The target is a bacterial DUF4143 domain-containing protein.

Target sequence: MDTLVGFMLEPWRESKKRKAIATGKFYFFDPGVVNFLAGIRVVDRHSNHFGNYFETLIGHELRAYLSYSRTFDDLTFWRTDTGFEVDYLVGNHTAIEVKSKSHVTKDDLKGLMALGEEGVFKHFIMVSHDEVEKNDSGIHIIHWSTFLKRLWEKGLGE

Starting minibinder sequence: QEEESEEKKEFKELAEILMIRLIFLYKRGKPHYAEHEVSFFLKLYFPDDEELMELFEKVLKAKNMEDFLKRLKKLFKKILQ

Co-folded model of the target and the binder:
Amino acid sequence: MDTLVGFMLEPWRESKKRKAIATGKFYFFDPGVVNFLAGIRVVDRHSNHFGNYFETLIGHELRAYLSYSRTFDDLTFWRTDTGFEVDYLVGNHTAIEVKSKSHVTKDDLKGLMALGEEGVFKHFIMVSHDEVEKNDSGIHIIHWSTFLKRLWEKGLGE
Amino acid sequence: QEEESEEKKEFKELAEILMIRLIFLYKRGKPHYAEHEVSFFLKLYFPDDEELMELFEKVLKAKNMEDFLKRLKKLFKKILQ
Repeated sequence: MDTLVGFMLEPWRESKKRKAIATGKFYFFDPGVVNFLAGIRVVDRHSNHFGNYFETLIGHELRAYLSYSRTFDDLTFWRTDTGFEVDYLVGNHTAIEVKSKSHVTKDDLKGLMALGEEGVFKHFIMVSHDEVEKNDSGIHIIHWSTFLKRLWEKGLGE
Repeated sequence: QEEESEEKKEFKELAEILMIRLIFLYKRGKPHYAEHEVSFFLKLYFPDDEELMELFEKVLKAKNMEDFLKRLKKLFKKILQ
């Protein structure tokens, strides 16, 4: 079916140390991905609306990569009833949080750190507008454009 | 400095990502998988530029990797001007 109405993320189901939300998460996806990118051009880059567009961009690229590369990993999310959240989980190996911020703080890493306590994932990535690439508390903090270039060049696990 | 500078920088990053994706797909014999998305990108940023659309069509019809990279470079040189 070639109707591009949106995509549903299922929750990650192997959470054992924290109670995870079991309800799926829907991302609206217009058949024209370009219409979403056009929205990025006109939206205030510091508003909550830009954050939603930014997160959806990363999710769309991940879905495209998994589809075109024919890797059969599930793409899921994690959200707990106590408020921890990680936007994108690839299989049981890579966890990706997205923040539309120019400077990532320690507080921004709390969801990934909480997920790390489950003992399942090996790679933890924070994708943001922060131009300084670094590792903090076992989390790879990387600029969105560098992340996407490496995704298509090398795949996941960067 | 100006908003145009940041918008132009973002545009260049998006264009580079599309170029890398086209290379990824060409290596797999499937450059047509990105046809819809790239066509929309060109129409959004260069509405009425028939030459760009023709250049993209030629990229999709490349005979081999050397020809593909030559055509791709020509397309993206014009896009990034």

All structures here are computed rather than measured, so every effect on binding is a prediction.

## Variant 1

Changing binder lysine 9 to histidine and glutamate 37 to serine greatly loosens the predicted hold on the target. In the parent (the best design so far), Lys9 on helix 1 forms a salt bridge with target Glu131, while Glu37 on helix 2 lies near the like-charged target Glu61. Removing that repulsion sounds helpful, but the variant cannot be placed reliably, so its contacts are unknown.

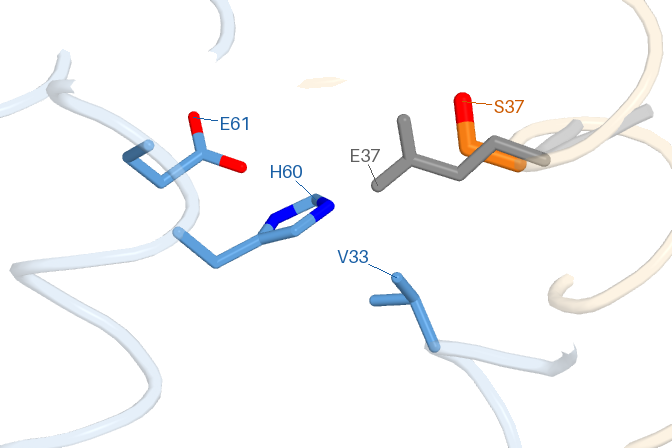
Glutamate 37 to serine, overlaid on the parent's pose near target Val33, His60 and Glu61, with the old side chain gray, the new one orange and target residues blue. Throughout, dashed lines are the polar contacts of just the one model drawn; only those that persist from model to model count as bonds in the text.

## Variant 2

For leucine 14 to valine with leucine 25 to alanine, predicted binding is far lower. These helix 1 leucines rest against target Trp144 and Tyr68, respectively. No dependable pose emerges, but shorter side chains may fail to reach those rings.

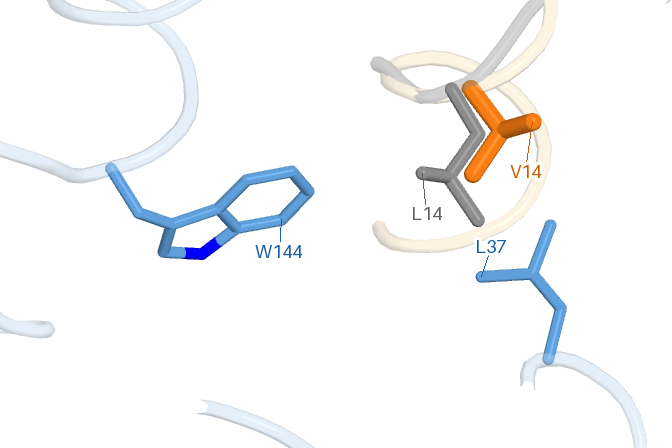
Leucine 14 to valine, overlaid on the parent's pose near target Leu37 and Trp144.

## Variant 3

Judged against the parent, phenylalanine 40 to glutamine with tyrosine 45 to asparagine sharply diminishes predicted binding. On helix 2, Phe40 contacts target Val34, and Tyr45 grazes target Leu37 and Arg41. The variant's placement is uncertain; polar amides may cover this largely hydrophobic patch less well than rings do.

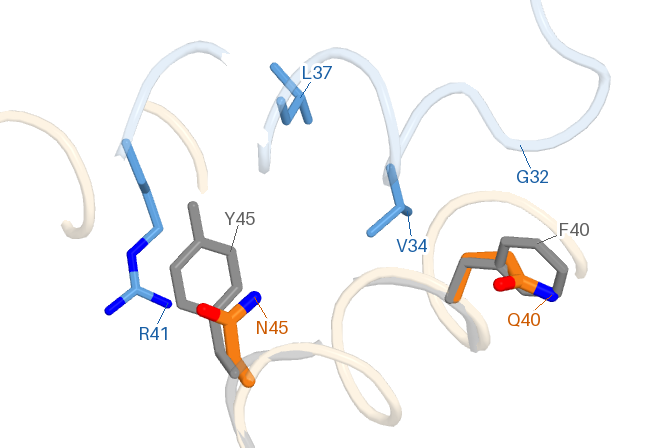
Phenylalanine 40 to glutamine and tyrosine 45 to asparagine, overlaid on the parent's pose near target Val34, Leu37 and Arg41.

## Variant 4

If glutamate 7 is changed to arginine and arginine 21 to phenylalanine, the binder is expected to bind worse. Glu7 pairs with target Arg41, while Arg21 pairs with target Glu61 and leans on target Trp152. The pose is unresolved, but neither replacement can keep its salt bridge, a plausible cause.

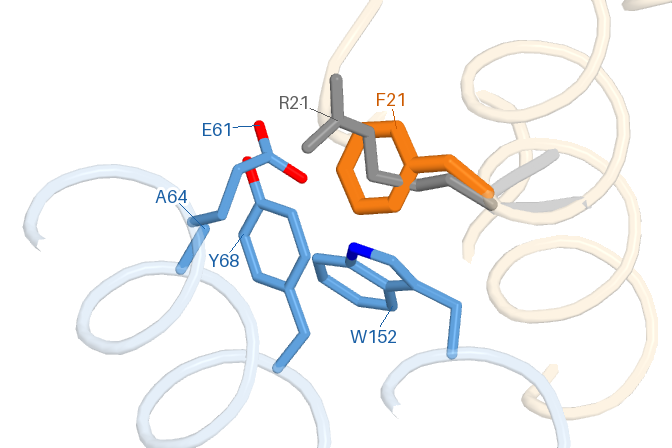
Arginine 21 to phenylalanine, overlaid on the parent's pose near target Glu61 and Trp152.

## Variant 5

With glutamate 37 to tryptophan and tyrosine 45 to serine, the modelled association is weaker than the parent's. The charge near target Glu61 is removed again, along with the ring beside target Leu37 and Arg41. Without a trustworthy pose, contacts cannot explain the loss.

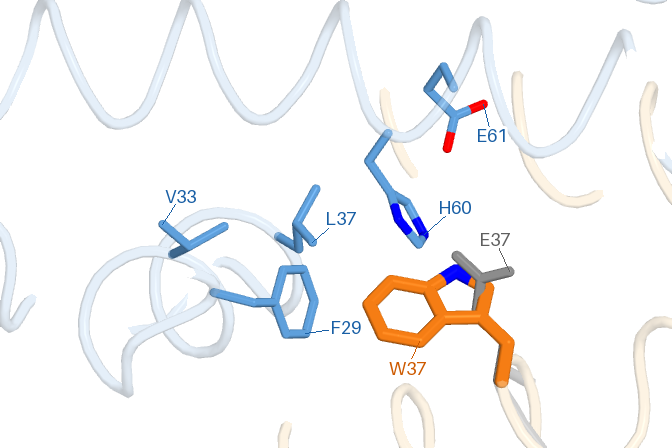
Glutamate 37 to tryptophan, near target Phe29, His60 and Glu61.

## Variant 6

Changing glutamate 16 to phenylalanine and phenylalanine 40 to isoleucine makes the predicted hold much looser. Glu16, on helix 1, lies along target Lys149 and pairs with its charge, which phenylalanine cannot do. Isoleucine stays hydrophobic but may fit target Val34 differently. The modelled complex is too uncertain to show either effect.

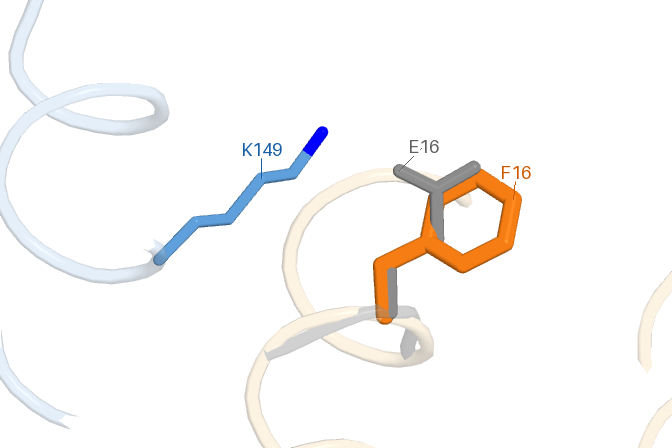
Glutamate 16 to phenylalanine, overlaid on the parent's pose near target Lys149.

## Variant 7

For arginine 21 to serine with arginine 28 to lysine, computed binding is much lower, and the pose is unsettled. Arg28 only brushes target Tyr68, and lysine preserves its charge. The likelier cause is Ser21, which is uncharged and probably too short to reach target Glu61 or Trp152.

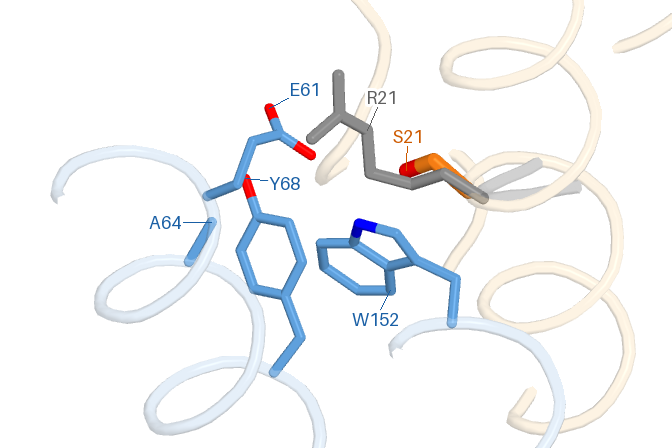
Arginine 21 to serine, overlaid on the parent's pose near target Glu61 and Trp152.

## Variant 8

Compared with the parent, arginine 21 to leucine with tyrosine 33 to phenylalanine reduces predicted binding. Tyr33, on helix 2, sits against target Tyr68 and makes a hydrogen bond involving the backbone there. Phenylalanine lacks its hydroxyl, and leucine cannot pair with target Glu61. Either could matter, although no reliable pose confirms it.

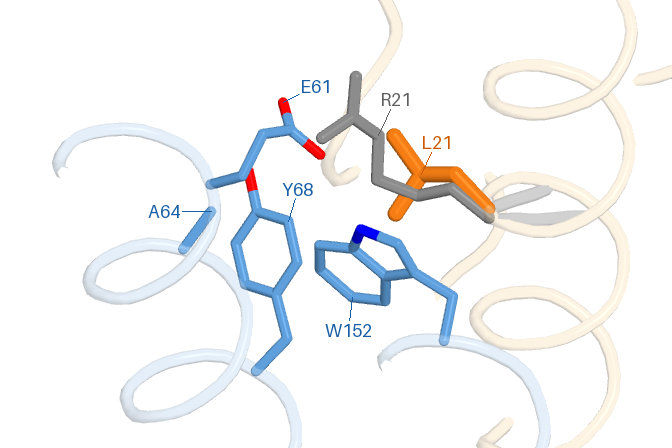
Arginine 21 to leucine, overlaid on the parent's pose near target Glu61, Tyr68 and Trp152.

## Variant 9

If lysine 30 becomes tyrosine and leucine 44 becomes glutamine, the binder is predicted to bind better. In the loop, Lys30 has no consistent partner, whereas Tyr30 hydrogen-bonds to target Arg70. On helix 2, Gln44 keeps the leucine's contact with target Ala38. The binder shifts, bringing Ile17 against target Lys149 and Phe40 against target Asn35. These additions may together explain the gain, and both mutations pass into the new parent.

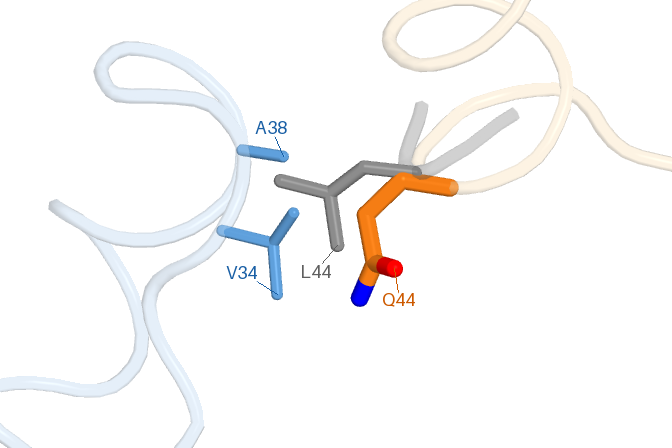
Leucine 44 to glutamine, near target Val34 and Ala38.

## Variant 10

In the variant with leucine 25 to phenylalanine and tyrosine 30 to methionine, predicted binding is weaker than in the parent. Phe25 still meets target Tyr68, but Met30 merely skims that ring and loses the hydrogen bond to target Arg70. Lys9 regains target Glu131 and Leu14 reaches target Val34, yet binder Glu10, Leu14 and Ile17 all leave target Trp144. Uncovering that large ring may outweigh the gains.

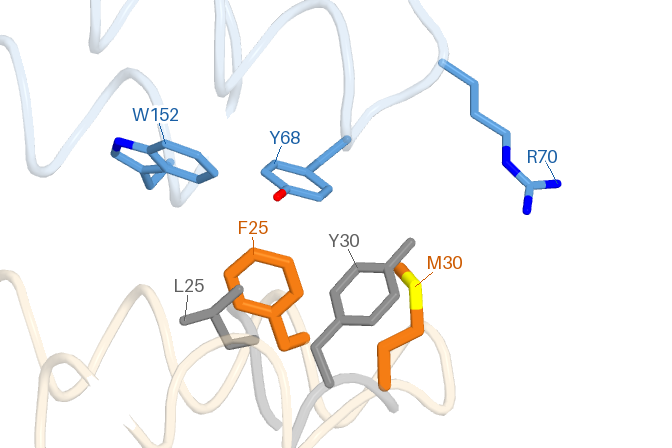
Leucine 25 to phenylalanine and tyrosine 30 to methionine, near target Tyr68, Arg70 and Trp152.

## Variant 11

Changing leucine 25 to isoleucine and arginine 28 to threonine loosens the predicted hold considerably. Leu25 rests on target Tyr68, while Arg28 lightly touches target Tyr68 and Ser69. Both replacements branch close to the backbone, which suits helices less well, but the pose is too doubtful to establish a cause.

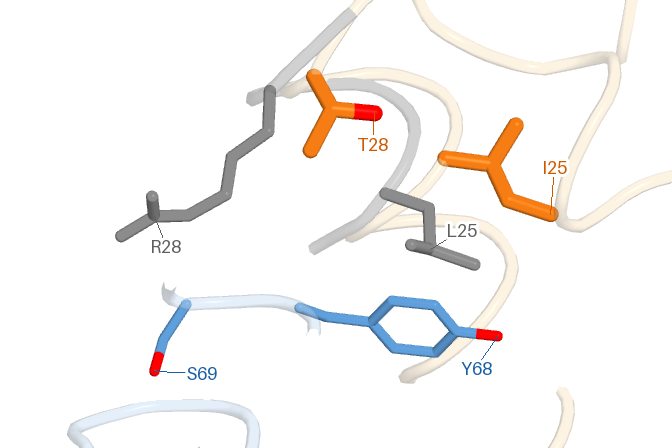
Leucine 25 to isoleucine and arginine 28 to threonine, overlaid on the parent's pose near target Tyr68 and Ser69.

## Variant 12

For isoleucine 17 to valine with arginine 21 to lysine, predicted binding is higher. Lys21 preserves the salt bridge to target Glu61 and the contact with target Trp152, supporting the idea that this site suits a long, positive side chain. On the same helix, Ile17 touches target Trp144, Leu148 and Lys149, whereas Val17 keeps only Leu148.

As the binder moves, Leu14 leaves target Leu37, Tyr30 leaves target Arg70, and Phe40 leaves target Asn35. These losses do not explain the improvement, but they suggest the Tyr30 hydrogen bond is dispensable. Both mutations are carried forward.

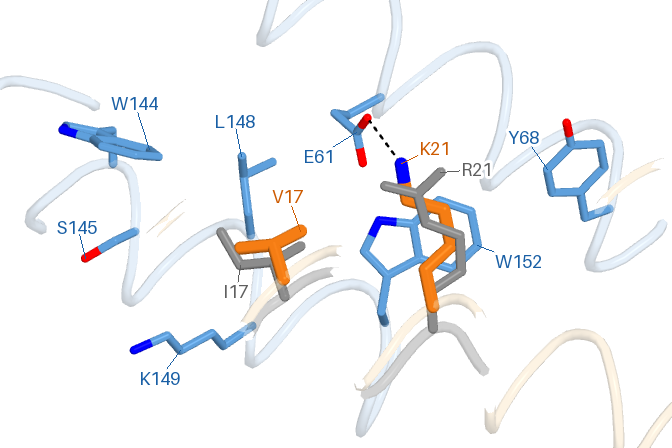
Isoleucine 17 to valine and arginine 21 to lysine, near target Glu61, Trp144, Leu148 and Trp152.

## Variant 13

Relative to the parent, glutamate 16 to arginine with isoleucine 20 to threonine greatly diminishes predicted binding. Arg16 replaces the salt bridge to target Lys149 with a glancing contact between like charges. On helix 1, Thr20 keeps the isoleucine's contacts with target Trp152 and Glu153 but loses Lys149. The binder also shifts, setting Glu6 near target Glu131. The unfavorable charge pairings may contribute to the decline.

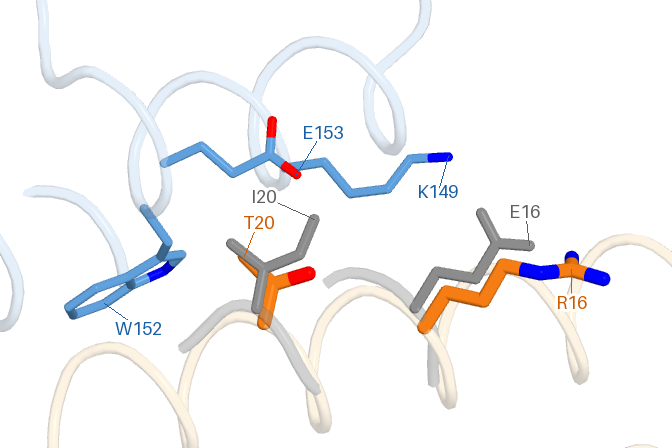
Glutamate 16 to arginine and isoleucine 20 to threonine, near target Lys149, Trp152 and Glu153.

## Variant 14

If leucine 14 is changed to glutamate and glutamate 16 to aspartate, the binder is expected to bind far worse. Leu14 now lies against target Leu57 and Trp144, a hydrophobic setting where a charge is probably costly. Aspartate has less reach toward target Lys149. Both explanations are tentative, since the variant has no well-defined pose.

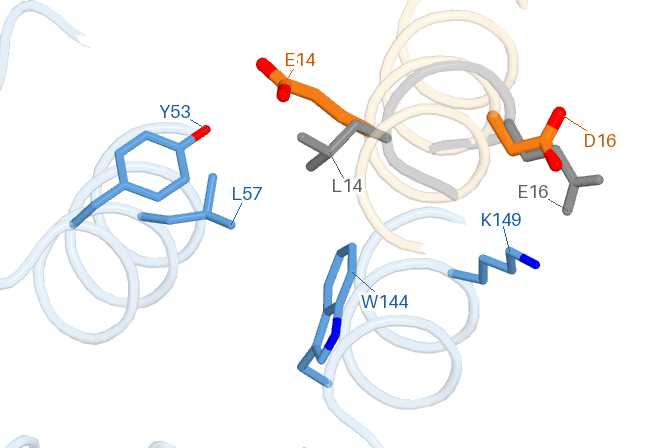
Leucine 14 to glutamate and glutamate 16 to aspartate, overlaid on the parent's pose near target Leu57, Trp144 and Lys149.

## Variant 15

With glutamate 13 to glutamine and isoleucine 20 to alanine, the computed association is stronger than the parent's. Glu13, on helix 1, contacts target Trp144, hydrogen-bonds to Ser145 and pairs with Lys149; Gln13 simply rests on Ser145. Ala20 only grazes target Lys149, Trp152 and Glu153, where isoleucine packs.

In the shifted pose, Glu16 loses target Lys149, but Val17 settles against target Ser145 and Lys149, and Lys9 pairs with target Glu131. Less bulk at position 20 may let the helix reseat, though neither mutation is tested alone. Both join the parent.

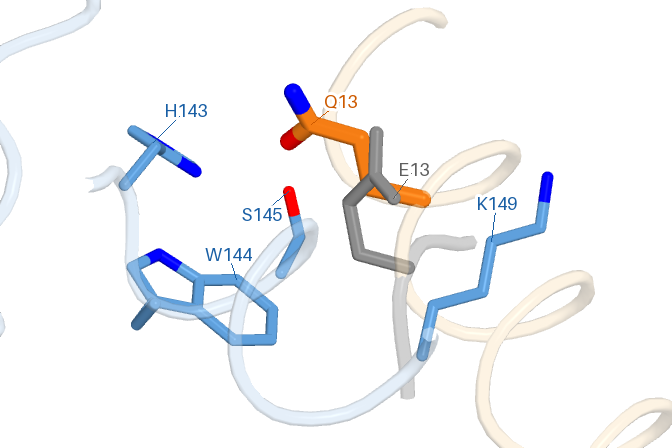
Glutamate 13 to glutamine, near target Trp144, Ser145 and Lys149.

## Variant 16

Changing leucine 14 to isoleucine and leucine 25 to arginine leaves a far looser predicted hold. In the parent, Leu14 contacts target Leu37 and Trp144, and Leu25 contacts target Tyr68. The variant cannot be positioned with confidence, but altered branching at one site or a charge at the other may spoil the hydrophobic fit.

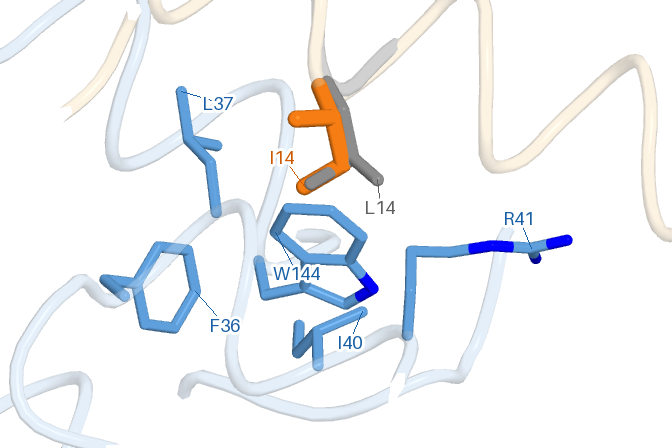
Leucine 14 to isoleucine, overlaid on the parent's pose near target Leu37, Ile40 and Trp144.

## What the target favors

The best design is variant 15, carrying Gln13, Val17, Ala20, Lys21, Tyr30 and Gln44. It is predicted to bind far better than the starting design, with a confidently modelled interface.

Final sequence: QEEESEEKKEFKQLAEVLMAKLIFLYKRGYPHYAEHEVSFFLKQYFPDDEELMELFEKVLKAKNMEDFLKRLKKLFKKILQ

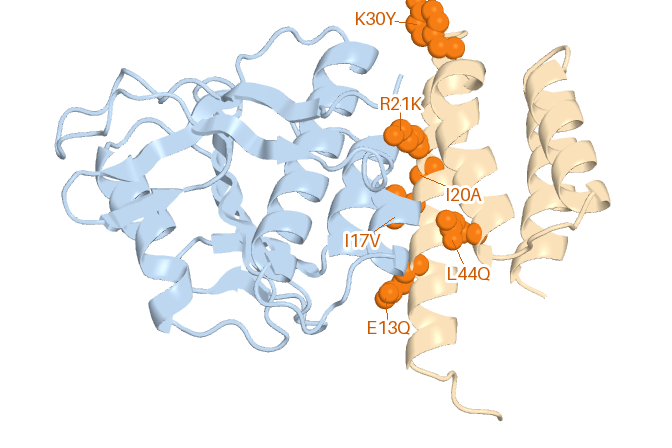
The final complex, with the target pale blue, the binder pale orange and side chains that differ from the start as orange spheres.

The predictions favor an interface carried mainly by hydrophobic side chains on binder helix 1. Leu14 meets target Leu37 and Trp144; Val17 meets target Ser145, Leu148 and Lys149; and Phe24, never mutated, meets target Tyr65, Tyr68, Ser69 and Trp152. Binder Leu25 and Tyr33 also cover target Tyr68. Position 20 accommodates a small side chain, and position 13 a neutral, polar one.

They also favor a long, positive side chain at binder position 21, reaching target Glu61 while lying against Trp152. Binder Glu7, Lys9 and Glu10 supply complementary charges for target Arg41, Glu131 and Arg45, respectively. Salt bridges to target Lys149 appear optional, and the best design tolerates binder Glu6 and Glu37 near target acids.

The predictions argue against replacing Leu14 or Leu25, even conservatively, removing the charge at position 21, or putting a positive charge opposite target Lys149. Variants replacing binder Glu16, Arg28, Glu37, Phe40 or Tyr45 also fare worse. Because every mutation comes paired with another, each single-position preference remains an inference.